A tryptophan sits on a helix of cytochrome c oxidase subunit 5A from Polyphaga, with aspartates and an arginine for neighbors. The binding site runs from there to a tyrosine on another helix and an adjoining loop. Our binder is a 73-residue miniprotein that lays two helices against this surface. Every structure and every effect on binding described here comes from computation, with nothing measured at the bench.

The target sequence is: MICRYECIFGRDDADGWDVRQAMNDLAGYDSVPEPRIIIAALQACRRLNDYALSVRFLEMVKCKCGNNVDVIYPYIVQEVGPTVAELGCDFPENLGYDKPELWLDSVYDY

The starting binder is: SEGERQAHIDRLMDMIFDKRQEIKEHRVEIFALKKKGDSPESRRMIRRNREMISWLQLDTRVLERIVRYLRNN

In silico complex, binder last:
Amino acid sequence: MICRYECIFGRDDADGWDVRQAMNDLAGYDSVPEPRIIIAALQACRRLNDYALSVRFLEMVKCKCGNNVDVIYPYIVQEVGPTVAELGCDFPENLGYDKPELWLDSVYDY
Amino acid sequence: SEGERQAHIDRLMDMIFDKRQEIKEHRVEIFALKKKGDSPESRRMIRRNREMISWLQLDTRVLERIVRYLRNN
């Protein structure tokens, strides 16, 4: 799982469709994506020059933490924070997003 | 500062414009695919373009939300 998604996001020829398909696939899993996958996804968003997609992806990650957000999310922020800063991304909570607004918990909610 | 905040808003508004242009391009592509006639391949490509439009519309709403936040804070 980790290698598959890192490979998809890391490809120079993965376009906006490919990246969004992979993100949608990840959103369907019950688990929080590993920090390495999150980093690769953010790097793909930077390669695509797609700031909005980066915010939506991080919103999804926070949502996946669920009831464990107070434990898991600080770990995620610690692990991916340097990359977020380097790429010029913003965590949703720093943009006034206290709750997911435009991302659903499951693809079945569409 | 106020100048830095306004510069960021201007960049976000440029991103919104670009997203709207991408949506228009996908709509043009759908129209062209419909003119070529109905086939399994054309239906697949139309569906792909429609999914991209839906995703780009969500991207645009995120950007608009951030602009409103920056204007009010």

The binder's first helix puts Leu12 and Met15 against the target's Tyr51, while its Lys19 pairs with the target's Asp50. The second helix spans the site, from the target's Trp17 past Arg20 and Arg56 to the loop around Gly96. Each mutant is compared with the parent, meaning the best design so far, and substitutions always refer to the binder.

R48N is predicted to be strongly deleterious. In the parent, Arg48 on the second helix forms a salt bridge with the target's Asp15 and rests against Trp17. Asparagine is shorter and uncharged, and the mutant has no reliably modelled pose.

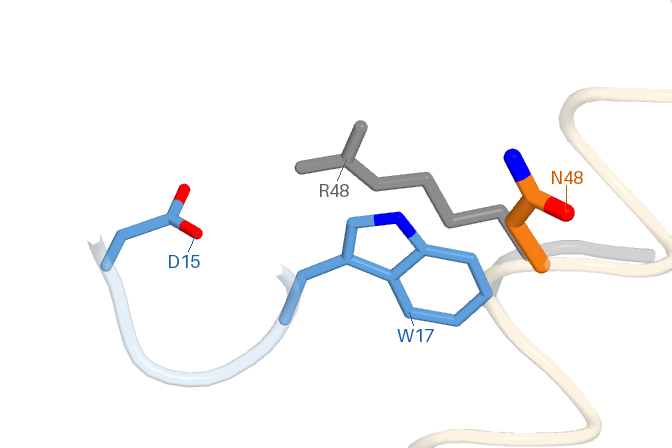
R48N near Asp15 and Trp17, with the old side chain in gray, the new one in orange and target residues in blue. Throughout, dashed lines are the polar contacts of just the one model drawn; the text counts only contacts that most of the models share.

With L12W/R48F, predicted affinity is far lower, and the binder cannot be placed with confidence. Tryptophan adds bulk where Leu12 meets the target's Tyr51, and phenylalanine removes the charge that pairs with Asp15. Either substitution could be responsible.

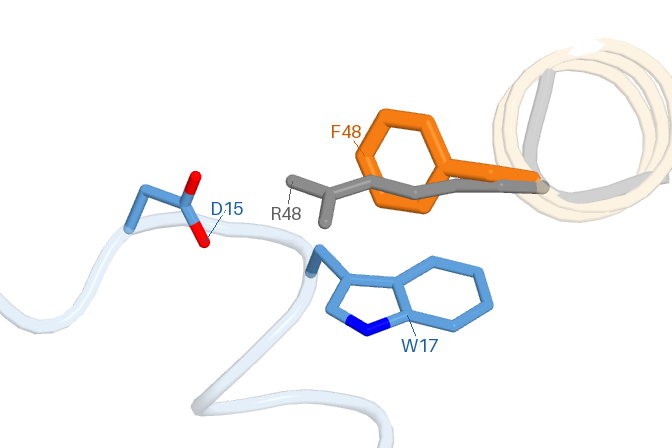
R48F, laid onto the parent's pose, beside the target's Asp15 and Trp17.

E51D is expected to enhance affinity, and this mutant becomes the parent. Glu51 on the second helix hydrogen-bonds to the target's Gln21, whereas the shorter aspartate only grazes Trp17. The binder's Trp55 also loses touch with Gln21, so the contacts do not explain the gain.

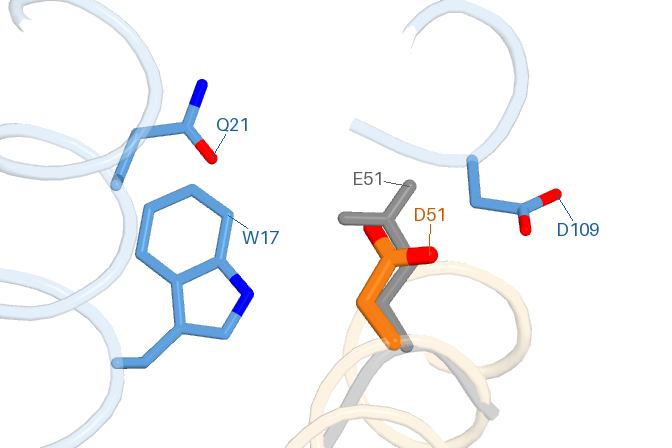
E51D with the target's Trp17, Gln21 and Asp109.

H8F is predicted to be beneficial and is carried forward with E51D. His8 on the first helix hardly reaches the target's Tyr51, but phenylalanine packs against it. A less polar ring plausibly makes a better partner for the tyrosine. Elsewhere, the binder's Trp55 regains Gln21, while its Val62 and Leu63 lose contact with Leu102 and Tyr51, respectively.

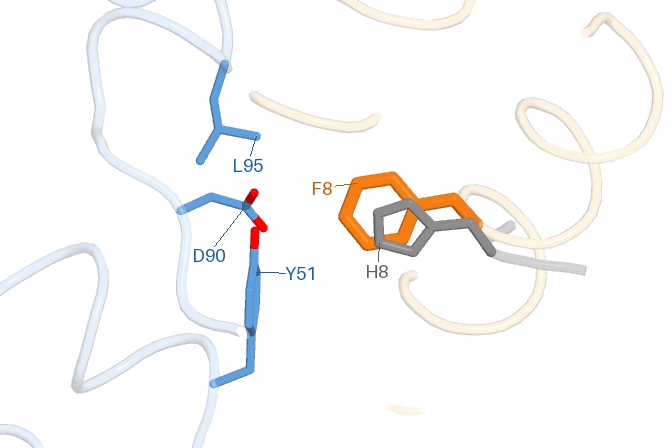
H8F with the target's Tyr51, Asp90 and Leu95.

R48N, now made in the E51D/H8F parent, is expected to hurt. This time there is a pose to inspect: asparagine still lies against the target's Trp17, but the salt bridge to Asp15 is gone. Touching the tryptophan is apparently not enough.

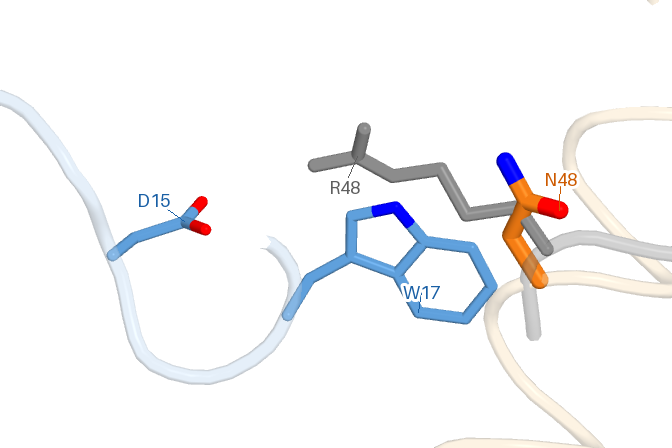
R48N in the E51D/H8F background, near the target's Asp15 and Trp17.

R48A is expected to reduce affinity sharply. Alanine also keeps contact with the target's Trp17 and gives up the pairing with Asp15. All the replacements tried here lack a positive charge, which suggests that arginine's long reach to the aspartate is what counts.

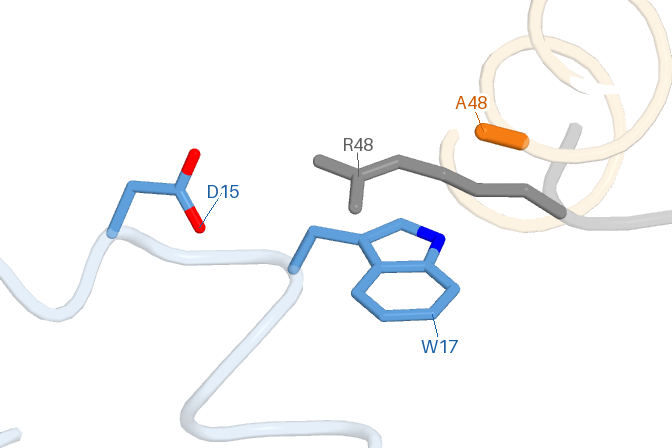
R48A beside the target's Asp15 and Trp17.

Predicted affinity is lower with L58H. Leu58, midway along the second helix, leans on the target's Arg56. Histidine keeps that contact and adds Asp109, and the binder's Trp55 gains a backbone hydrogen bond to Arg56. However, Trp55 comes away from Trp17 and Gln21, and that lost packing may outweigh the additions.

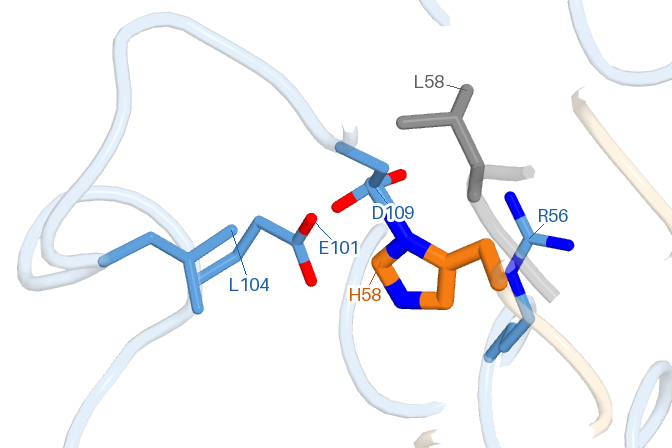
L58H among the target's Arg56, Glu101, Leu104 and Asp109.

V62K is expected to hurt badly. Val62 on the second helix nestles against the target's Val55 and Arg56, and with lysine in its place no dependable pose emerges. Repulsion between the new positive charge and Arg56 is a possible cause.

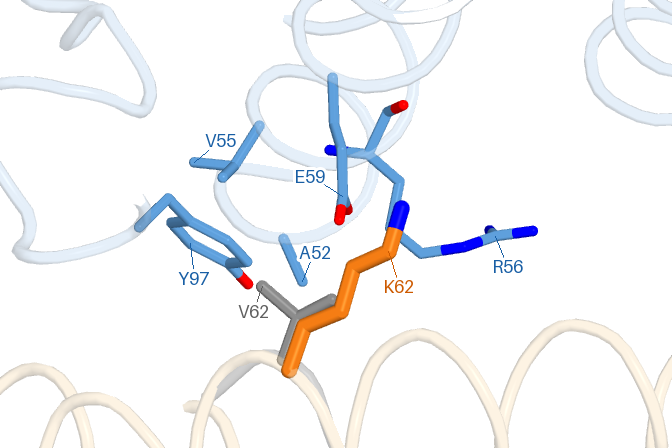
V62K, overlaid on the parent's pose, with the target's Val55, Arg56 and Glu59.

For M52S/Y69F, predicted affinity is much lower. The binder's Met52 covers the target's Trp17 and Arg20, while the small, polar serine merely brushes Trp17. Near the end of the same helix, phenylalanine keeps Tyr69's contacts with the target's Leu95 and Gly96. Suspicion falls on the serine, though this mutant cannot separate the two.

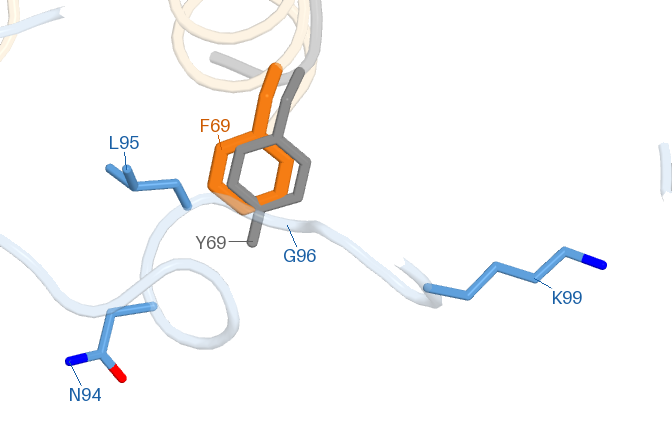
Y69F by the target's Asn94, Leu95, Gly96 and Lys99.

D59L is predicted to be highly deleterious, and its pose is uncertain. The binder's Asp59 forms salt bridges with the target's Arg20 and Arg56 and sits against Ala52. Leucine would relieve the like-charge encounter with the target's Asp50, but it cannot pair with either arginine, probably a much greater loss.

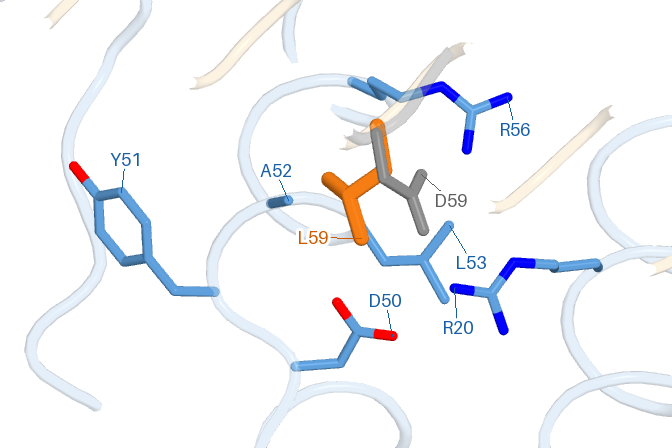
D59L, placed on the parent's pose, with the target's Arg20, Asp50, Ala52 and Arg56.

L56N/E64H is expected to reduce affinity. Both positions lie on the second helix at the margins of the interface: residue 56 just skims the target's Arg20 before and after, and residue 64 has no lasting contact in either form. The contacts offer no explanation, although asparagine generally suits a helix less well than leucine.

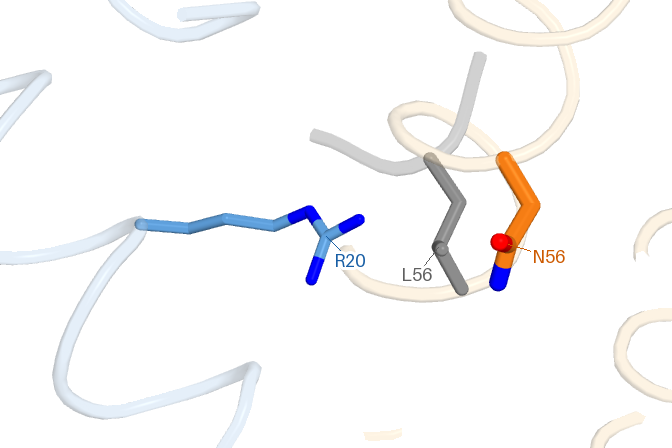
L56N near the target's Arg20.

V62E is predicted to be neutral, so the parent stays. Glutamate keeps valine's packing against the target's Val55 and Arg56, and the binder's Met52 picks up Gly16. Attraction to Arg56 may be offset by repulsion from the target's nearby Glu59. Since this long side chain is tolerated, lysine's trouble more likely lies in charge than in size.

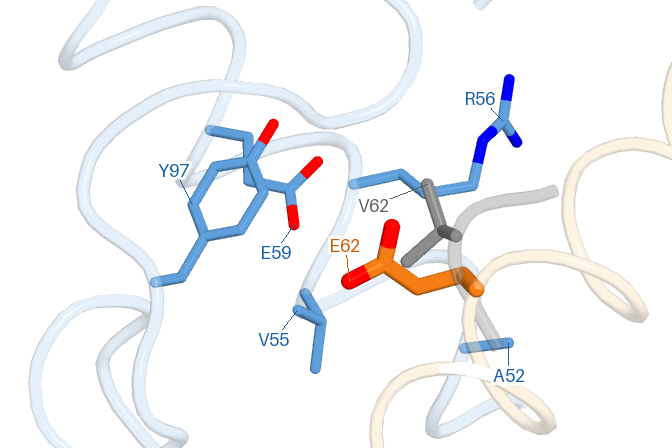
V62E with the target's Val55, Arg56 and Glu59.

S54G/Y69V is expected to help, and it joins E51D and H8F in the new parent. Position 54 on the second helix makes no consistent target contact as serine or glycine. Val69 keeps the target's Gly96 but lets go of Leu95, which the binder's Phe8 now reaches. At the other end of the site, the binder's Arg48 adds a salt bridge to Asp18, and its Asp51 hydrogen-bonds to Trp17. The binder may be seating itself better, but neither substitution can be credited alone.

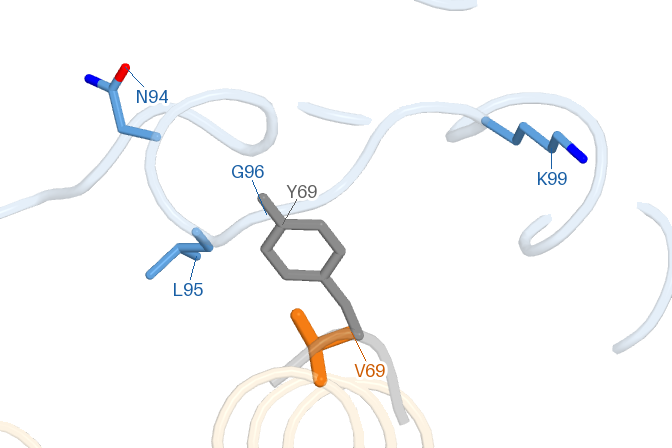
Y69V next to the target's Asn94, Leu95, Gly96 and Lys99.

L63M lowers predicted affinity. In the current parent, Leu63 on the second helix packs against the target's Tyr51 and Ala52; methionine keeps only Ala52. The newly gained links from Arg48 to Asp18 and from Asp51 to Trp17 also disappear. Branched leucine seems to fill this spot better than a slender, flexible chain.

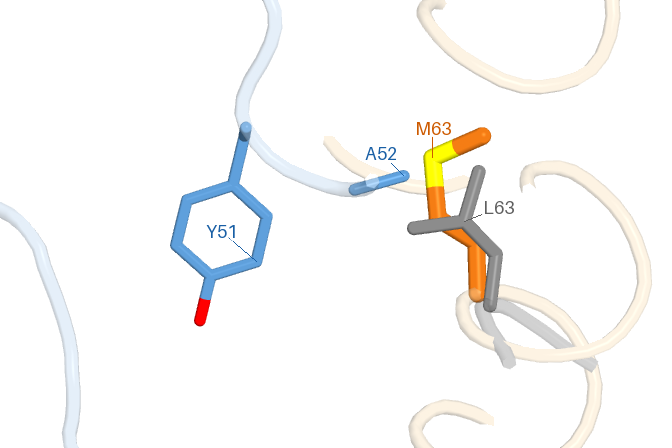
L63M beside the target's Tyr51 and Ala52.

R65Y is predicted to be deleterious. The binder's Arg65 now pairs with the target's Glu59 and lies along Tyr97. Tyrosine preserves the packing but cannot form the salt bridge, which likely explains the cost. The distant links to the target's Asp18 and Trp17 are lost here too.

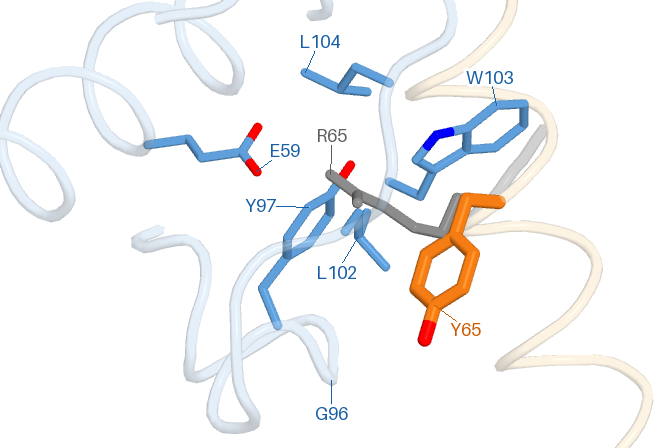
R65Y with the target's Glu59, Gly96 and Tyr97.

With M52T, predicted affinity is far lower. Met52 spreads across the target's Gly16, Trp17 and Arg20, whereas threonine scarcely touches Trp17. The binder's Asp51 trades its hydrogen bond to Trp17 for simple packing, and its Arg48 loses Asp18. Together with the serine mutant, this suggests that short, polar side chains cannot cover the patch.

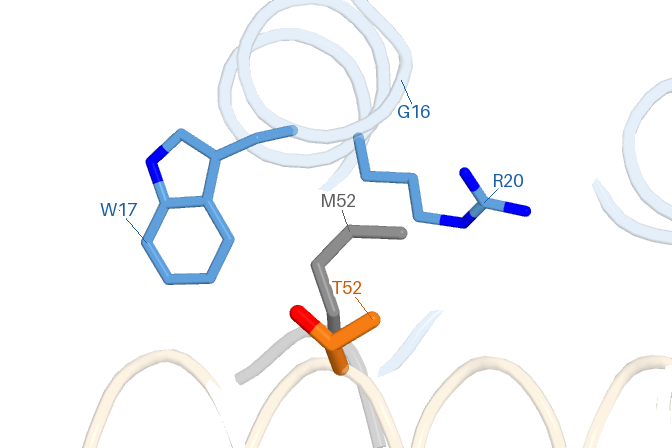
M52T against the target's Gly16, Trp17 and Arg20.

The best design overall is H8F/E51D/S54G/Y69V, with a confidently modelled interface and a predicted affinity far higher than the starting binder's.

Its sequence is: SEGERQAFIDRLMDMIFDKRQEIKEHRVEIFALKKKGDSPESRRMIRRNRDMIGWLQLDTRVLERIVRVLRNN

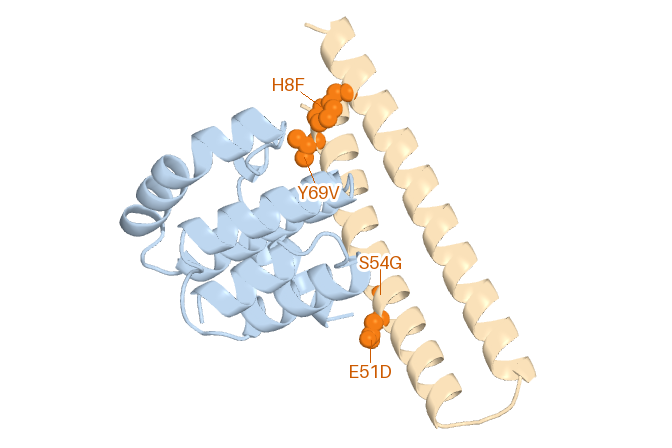
The final complex, with the target in pale blue, the binder in pale orange and side chains that differ from the start as orange spheres.

For this target, the predictions favor a binder that answers its charges along the second helix: arginine at 48 for the target's Asp15 and Asp18, aspartate at 59 for Arg20 and Arg56, and arginine at 65 for Glu59. Between these, they favor methionine at 52 over the target's Trp17 and leucine at 58 against Arg56. Around the target's Tyr51, they prefer phenylalanine at 8 and leucine at 63. The binder's Met15, Trp55 and Ile66 also supply packing, though none was varied. Aspartate is preferred to glutamate at 51, position 62 accepts valine or glutamate, and Gly54 and Val69 are supported only as a pair.

What the predictions disfavor is removing the charge at 48, 59 or 65, putting a short polar residue at 52, or placing lysine at 62 beside the target's Arg56.